The binder, an antibody Fv, covered a surface of an endoribonuclease L-PSP family protein from Asticcacaulis biprosthecium. This surface comprised an acidic, proline-containing loop, the helix following it, and an adjacent patch where leucines lay among polar and charged residues.

Target sequence: MLFVSGQVPQEGDVIPPDYEGQYRLAWKNVERQLHAAGMSFDNLVKATIYLSDRSLIAQSKGLRASILGERTPAITIVIVGIYDERWLLEIEAVAAA

Starting design: VH: EVQLQESGPSLVKPSQTLSLTCSVTGDSVTRGNWNWIRKFPGNKLEYMGYIMFRGVSVYNPSLKSRISITRDTSKNQYYLQLNSVTTEDTATYYCARLDGWKGESYWGQGTTLTVSS VL: DVLMTQTPLSLPVSLGDQASISCRSSQSVLFVDGSNMLEWYLQKPGQSPKLLIYKASNRASGVPDRFSGSGSGTDFTLKISRVEAEDLGVYYCFQVLRTPFTFGAGTKLELK

Here is the predicted structure of the unmutated complex.
């Protein structure tokens, strides 16, 4: 069982200004953690998506499917304050082989 | 349709603070990212920074000690403040709504500001 | 900062010519989703910049199909298949991946 600590929408000096970019980068960082453990999104059983603002719910339309396809991990979405004010989301996850 | 219009003084003295207003119609400043860009004499463009839909500002590091971008959601406006100006800050200033994923780009007409004693 | 180098800086043409403008970045602008976060703008005299191309190759709404963009990573090209008088002005490439976002120095497209 793999516990993926919160992945943020940043890679070095890259913090996308738009939510879609941040969404894709945060999920890419989750995927990188899965790959480092010999897993993939096929092993994803749960994800918690922390959003910095309620308005981001509507902007998420279609984005999750474009990343996860038909995979159906358990998803929780919570509106919270996130450590860096520039980060619009953070994702923690659980995977199993 | 989103429209943006810059306003403010056309002349500022060195060491003073430059202040500009961007008035927005057709959408709310609480949606998307709202940017400031300037064009120097000689046609060089510089990205200055933006304010996010949630009111958080992100700045070009070269300007970080002098720049402030703020907004007033009740007036549907956002603002540029640049402190301690020099003649090298003489430029045409643009406000813009940009979205690089959707290919959306809305610019004001620009306002020329001269820094001169 | 990512340096955006445009060549040429001045491009004299006759109407009806094909034009080609190069943009090179000092660091990759390829994003994790496979998109190249590179834009092309045209600024005509007395006007604000207008978006032509986003994500390196997608034409913005209302942009004629004589404009095309190509390239990946650090090396990008804008082509105009038949230059018209309304195409004259200064062309800029713009990277929107790495903070701070940066423009090229511009390419002036002008009549011979």
């Amino acid at each position: 069982m793999l516990f993926v600590s919160g992945q943020v929408p940043q890679e070095g000096d890259v913090i996308p200004p738009d939510y879609e970019g941040q969404y894709r980068l945060a999920w890419k960082n989750v995927e990188r953690q899965l790959h480092a453990a010999g897993m993939s999104f096929d092993n994803l059983v749960k994800a918690t998506i922390y959003l910095s603002d309620r308005s981001l719910i509507a902007q998420s339309k279609g984005l999750r499917a474009s990343i996860l396809g038909e995979r159906t991990p358990a998803i929780t979405i919570v509106i919270v304050g996130i450590y860096d004010e520039r980060w619009l989301l953070e994702i923690e996850a659980v995977a199993a082989a | 349709e989103v429209q943006l219009q810059e306003s403010g003084p056309s002349l500022v003295k060195p060491s003073q603070t430059l202040s500009l207003t961007c008035s927005v119609t057709g959408d709310s400043v609480t949606r998307g990212n709202w940017n400031w860009i300037r064009k120097f004499p000689g046609n060089k463009l510089e990205y200055m920074g933006y304010i996010m839909f949630r009111g958080v500002s992100v700045y070009n590091p070269s300007l970080k000690s002098r720049i402030s971008i703020t907004r007033d959601t009740s007036k549907n406006q956002y603002y540029l403040q640049l402190n301690s100006v020099t003649t090298e800050d003489t430029a045409t200033y643009y406000c813009a709504r940009l979205d690089g994923w959707k290919g959306e780009s809305y610019w004001g007409q620009g306002t020329t500001l001269t820094v001169s004693s | 900062d990512v340096l955006m180098t445009q060549t040429p800086l001045s491009l004299p043409v006759s109407l009806g010519d094909q034009a080609s403008i190069s943009c090179r970045s000092s660091q990759s602008v390829l994003f994790v989703d496979g998109s190249n976060m590179l834009e092309w703008y045209l600024q005509k005299p007395g006007q604000s910049p207008k978006l032509l191309i986003y994500k390196a190759s997608n034409r913005a709404s209302g942009v004629p199909d004589r404009f095309s963009g190509s390239g990946s990573g650090t090396d990008f090209t804008l082509k105009i298949s038949r230059v018209e008088a309304e195409d004259l002005g200064v062309y800029y490439c713009f990277q929107v991946l790495r903070t701070p976002f940066t423009f090229g120095a511009g390419t002036k497209l002008e009549l011979k």

Residues were numbered sequentially along each chain, not by an antibody convention. All structures and changes in binding were computed, and none was confirmed by measurement. Each candidate was made from and compared with the working design, the best found up to that point, and a substitution was carried forward only where stated.

Light-chain R98Y left the predicted hold on the target looser than in the starting design. Arg98 had rested against target Asp13 and Val14 and formed a salt bridge with the aspartate. Tyrosine kept only the Val14 contact, and neighbouring light-chain Thr99 lost its backbone hydrogen bond to Asp13. The positive charge probably helped to secure this acidic stretch.

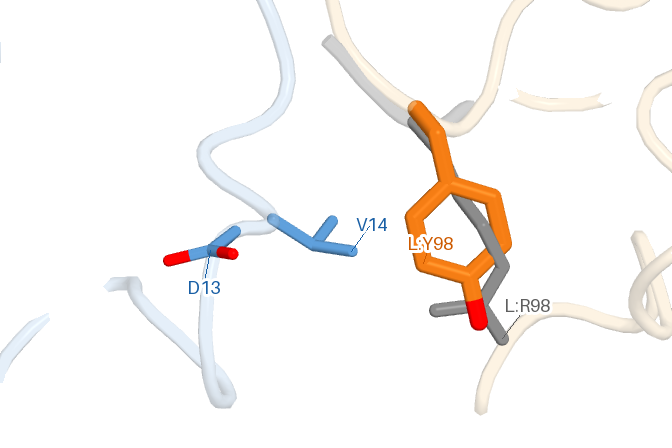
Light-chain R98Y is shown with the old side chain in gray, the new one in orange, and target Asp13 and Val14 in blue. In every panel, a dashed line is a polar contact in that particular model; a bond that most other predictions lack is treated as absent in the text.

For light-chain D33E, the prediction was that binding held. Like aspartate, the longer glutamate lay against target Arg24 and formed a salt bridge with it, suggesting that either acid could reach this flexible partner. Contacts shifted elsewhere, notably around heavy-chain Trp101, with no evident net benefit.

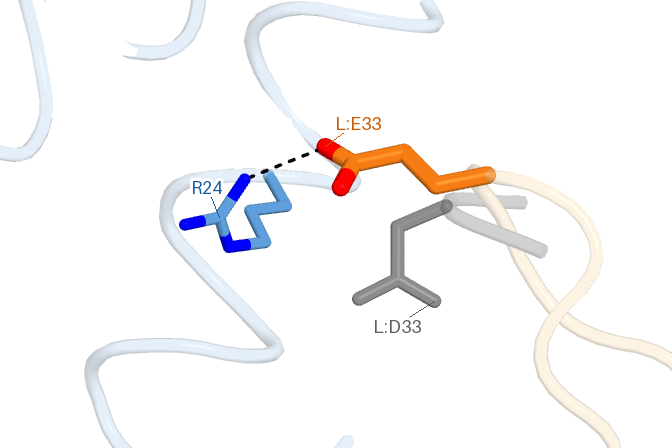
Light-chain D33E is shown beside target Arg24.

As a variant of the working design, light-chain V32W was a weaker predicted binder. Valine had touched Leu25 and Lys28 on the target helix, and tryptophan added Arg24. However, heavy-chain Tyr50 lost target Pro17, and heavy-chain Trp101 lost target Glu20 and Gly21. The bulky indole may have gained its local contact by displacing the rest of the interface.

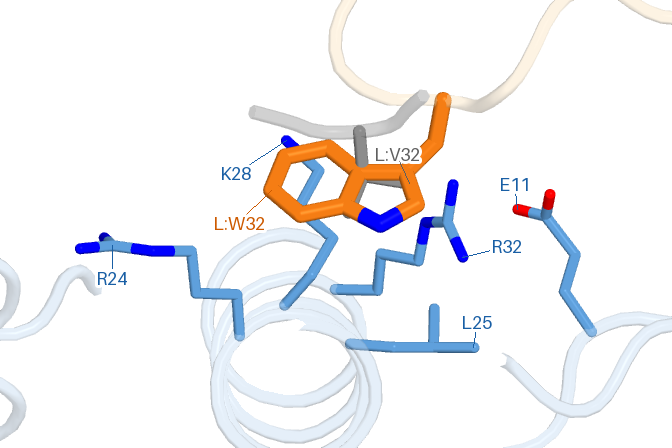
Light-chain V32W is shown with target Arg24, Leu25 and Lys28.

With heavy-chain Y50W in place, computed binding stayed level. Tryptophan met target Pro17 as tyrosine had, consistent with the general suitability of aromatic faces for proline rings. The larger ring found no additional partner.

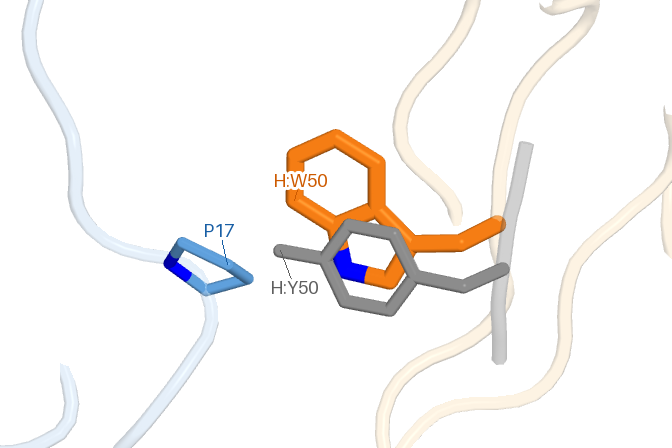
Heavy-chain Y50W is shown beside target Pro17.

In a word, the prediction for light-chain L97V was worse. Leucine had packed against target Val14, whereas the shorter valine only grazed it, and the backbone hydrogen bond between light-chain Thr99 and target Asp13 disappeared. Hydrophobic character without sufficient reach appeared inadequate here.

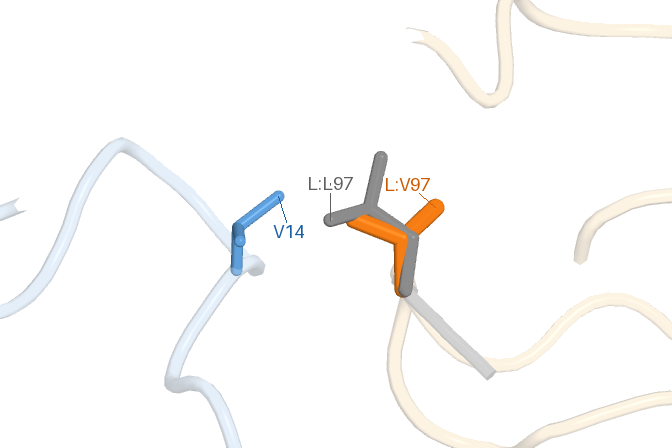
Light-chain L97V is shown beside target Val14.

Heavy-chain Y50K was expected to compromise binding severely. Tyrosine had contacted target Pro17, but the lysine candidate could not be placed reliably on the target, so its contacts were unknown. A flexible, charged side chain was plausibly a poor substitute for either aromatic ring next to proline.

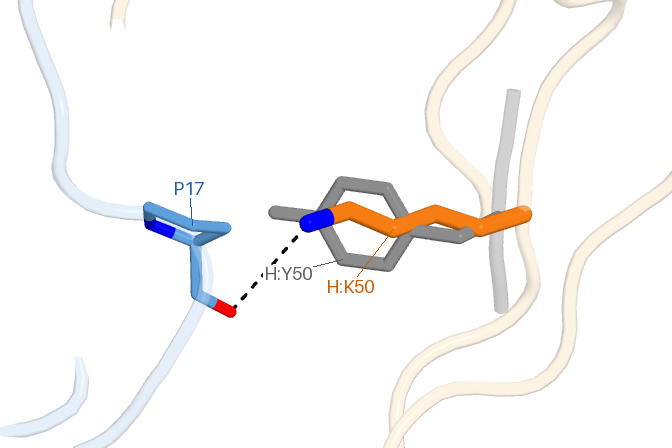
Heavy-chain Y50K is shown with target Pro17.

Heavy-chain F53Q loosened the modelled hold on the target. Phenylalanine had lain against target Asp53, Leu56 and Leu88, while glutamine merely brushed Ser55, Leu56 and Gln59. The polar amide probably could not replace the ring as a cover for the two leucines.

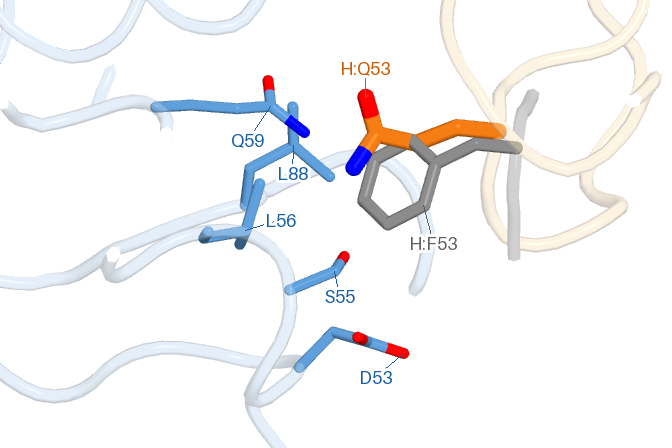
Heavy-chain F53Q is shown among target Asp53, Ser55, Leu56, Gln59 and Leu88.

For heavy-chain N33W, the computed consequence was improved binding. This CDR-H1 asparagine had hydrogen-bonded to the backbone of target Pro17. Tryptophan instead spanned target Pro17, Asp18 and Leu88, and heavy-chain Lys102 gained a salt bridge with Asp18. Joining the loop to the leucine patch apparently outweighed the lost hydrogen bond and the contacts given up by heavy-chain Tyr50 and Met52. This candidate became the working design.

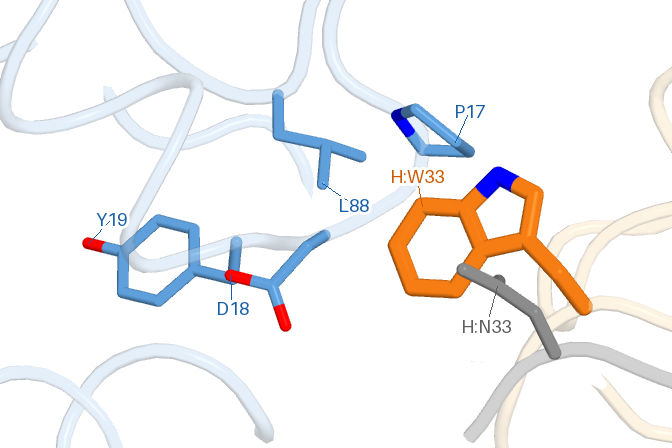
Heavy-chain N33W is shown with target Pro17, Asp18, Tyr19 and Leu88.

As a variant of that design, heavy-chain D99V was a stronger predicted binder. This CDR-H3 aspartate had sat against target Asp18, bringing two negative charges together. Valine made no persistent target contact, and heavy-chain Lys102 gained a further salt bridge, to target Glu20. The benefit therefore probably came from relieving repulsion and favoring nearby charge pairing. The substitution was carried forward alongside N33W.

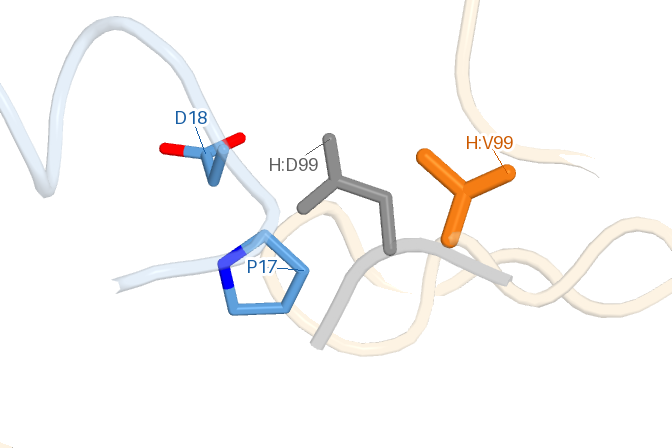
Heavy-chain D99V is shown with target Pro17 and Asp18.

With light-chain T99F, predicted binding was essentially unchanged. Phenylalanine preserved the backbone-to-backbone hydrogen bond with target Asp13 but lacked the additional bond that threonine had made to that residue's backbone. The hydroxyl thus seemed dispensable, and the ring added no contact.

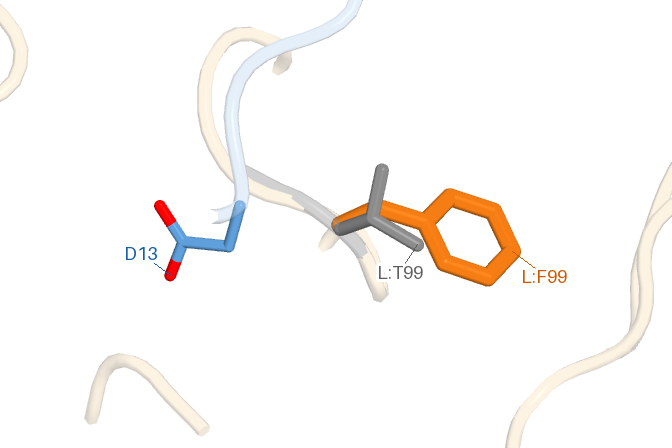
Light-chain T99F is shown beside target Asp13.

In short, heavy-chain F53H was far worse in predicted binding. Histidine still touched target Asp53, Leu56 and Leu88, so its own contacts did not explain the size of the loss. Nearby, heavy-chain Trp33 lost Leu88, and heavy-chain Arg54 lost its contact with target Ser52 and its hydrogen bond to the backbone of target Glu85. A smaller, more polar ring may have supported this cluster poorly.

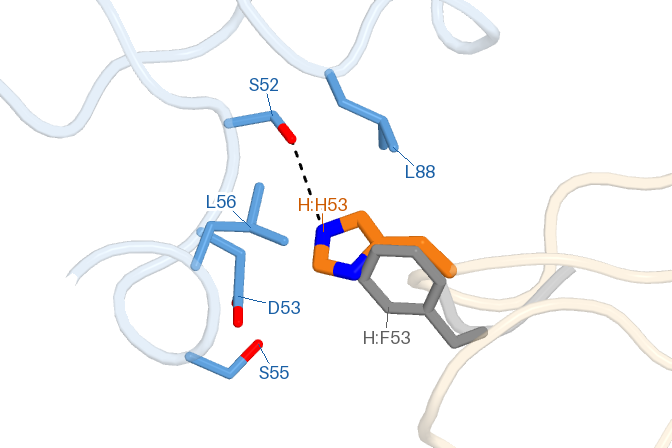
Heavy-chain F53H is shown among target Ser52, Asp53, Leu56 and Leu88.

Heavy-chain V58Y was expected to leave binding largely untouched. Valine had rested on target Arg86, which tyrosine only skimmed despite its size. Close packing at this position appeared to contribute little.

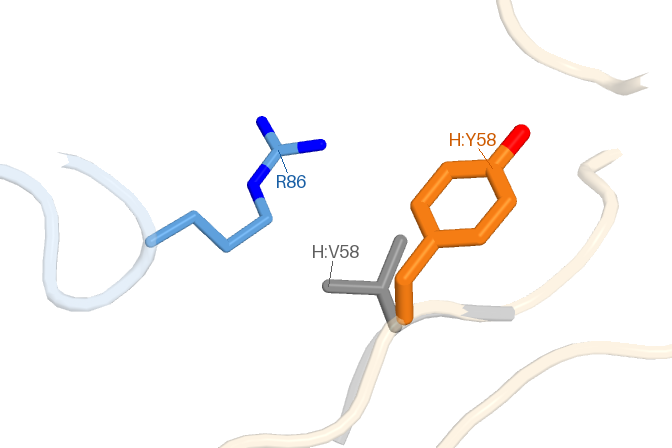
Heavy-chain V58Y is shown beside target Arg86.

Light-chain L97S left the predicted hold far looser. No dependable model of the complex emerged to show what replaced the contact between leucine and target Val14. Serine is both shorter and polar, so the result fitted the need for nonpolar reach suggested by valine.

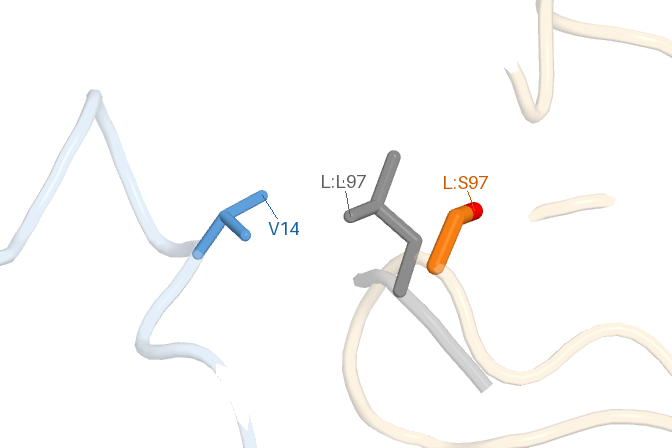
Light-chain L97S is shown with target Val14.

For light-chain F31M, the prediction was that binding worsened greatly. The phenyl ring had contacted target Val14, Pro16, Gly21 and Leu25, where loop met helix, whereas methionine found no stable partner. Heavy-chain Lys102 also lost its salt bridges to target Asp18 and Glu20. The rigid ring probably seated the Fv in a way that a flexible hydrophobic chain could not.

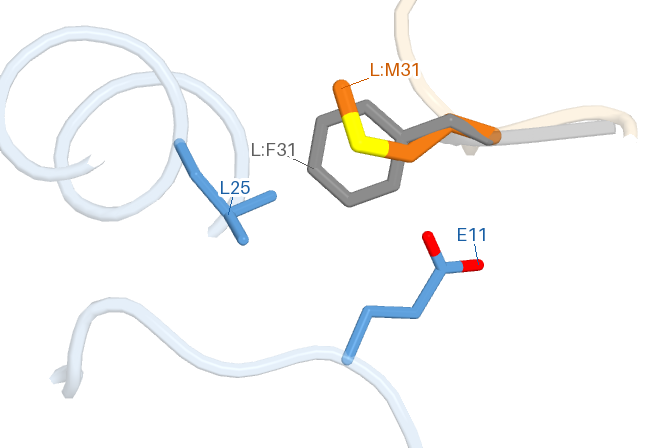
Light-chain F31M is shown with target Glu11 and Leu25, with the old binder superimposed on the new pose.

Relative to the working design, the heavy-chain reversion W33N was a weaker binder in the model. Asparagine recovered its hydrogen bond to the backbone of target Pro17 but gave up the packing against Pro17, Asp18 and Leu88. Tryptophan was thus favored whether heavy-chain position 99 held aspartate or valine.

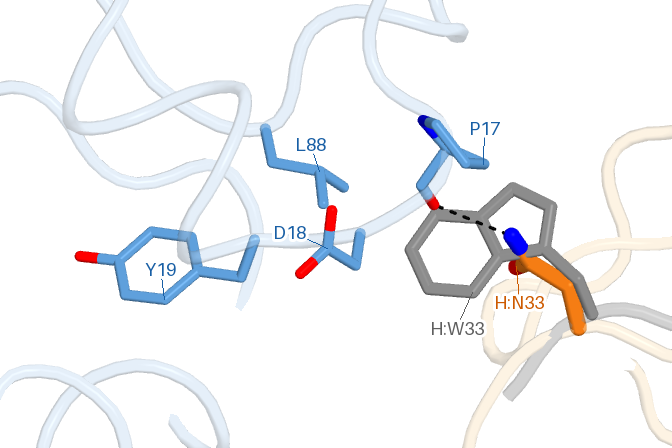
Heavy-chain W33N is shown with target Pro17, Asp18, Tyr19 and Leu88.

With heavy-chain F53L in place, computed binding fell sharply. Leucine retained the contacts with target Asp53, Leu56 and Leu88. As with histidine, however, heavy-chain Trp33 lost Leu88 and heavy-chain Arg54 lost its hydrogen bond to target Glu85. The site appeared to depend on the size and flat shape of phenylalanine as well as its hydrophobicity.

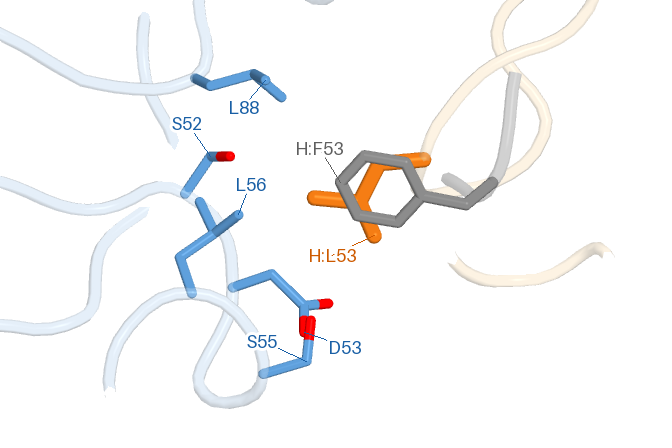
Heavy-chain F53L is shown among target Ser52, Asp53, Leu56 and Leu88.

Put briefly, the prediction for heavy-chain F53D was far worse. Of the ring's target partners, aspartate kept only Leu88, although it gained a hydrogen bond to target Gln59. Heavy-chain Trp33 lost Leu88, and heavy-chain Trp101 lost target Pro16 and Pro17. A carboxylate was probably ill suited to a leucine patch already bordered by the target's own Asp53.

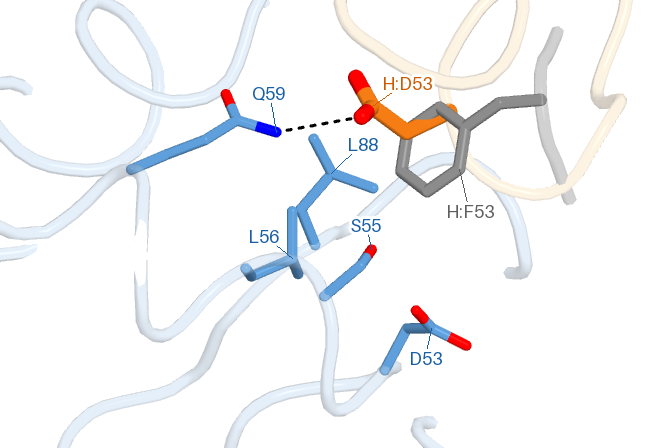
Heavy-chain F53D is shown among target Asp53, Leu56, Gln59 and Leu88.

Light-chain L97G was expected to impair binding severely. Glycine removed the side chain that had met target Val14, and the modelled complex was too uncertain for new contacts to be assigned. As with serine, loss of hydrophobic contact was a likely cause, perhaps compounded by greater flexibility in CDR-L3.

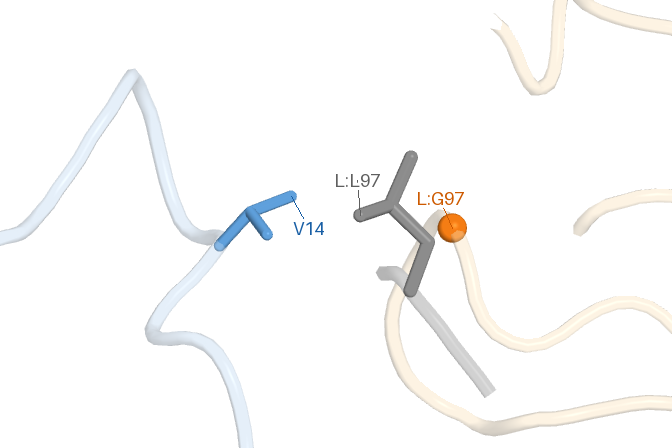
Light-chain L97G is shown with target Val14.

The best design overall carried heavy-chain N33W+D99V. It was predicted to bind far better than the starting design, and its interface was modelled with confidence.

Final design: VH: EVQLQESGPSLVKPSQTLSLTCSVTGDSVTRGWWNWIRKFPGNKLEYMGYIMFRGVSVYNPSLKSRISITRDTSKNQYYLQLNSVTTEDTATYYCARLVGWKGESYWGQGTTLTVSS VL: DVLMTQTPLSLPVSLGDQASISCRSSQSVLFVDGSNMLEWYLQKPGQSPKLLIYKASNRASGVPDRFSGSGSGTDFTLKISRVEAEDLGVYYCFQVLRTPFTFGAGTKLELK

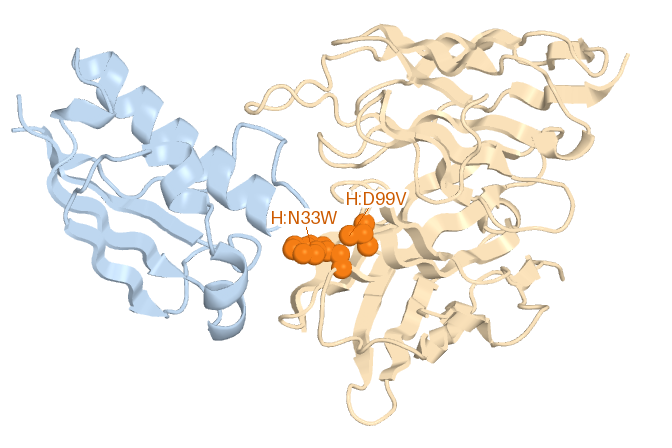
The whole final complex is shown with the target in pale blue, the binder in pale orange, and the side chains of heavy-chain N33W+D99V as orange spheres.

Taken together, the predictions favored well-fitted nonpolar side chains at the positions carrying the interface. These were heavy-chain Trp33 across target Pro17, Asp18 and Leu88, heavy-chain Phe53 on target Leu56 and Leu88, light-chain Phe31 between the target's loop and helix, and light-chain Leu97 on target Val14. They also favored charges that complemented the acidic surface, with light-chain Arg98 at target Asp13 and a neutral residue at heavy-chain position 99. Heavy-chain Lys102 paired with target Asp18 and Glu20, although it was never itself varied.

Glutamate at light-chain position 33, phenylalanine at light-chain 99, tryptophan at heavy-chain 50 and tyrosine at heavy-chain 58 were tolerated without predicted gain. The predictions argued against an acid facing target Asp18, loss of the positive charge at light-chain 98, tryptophan's bulk at light-chain 32, lysine at heavy-chain 50, shortening of light-chain Leu97, and every tested replacement of heavy-chain Phe53 or light-chain Phe31.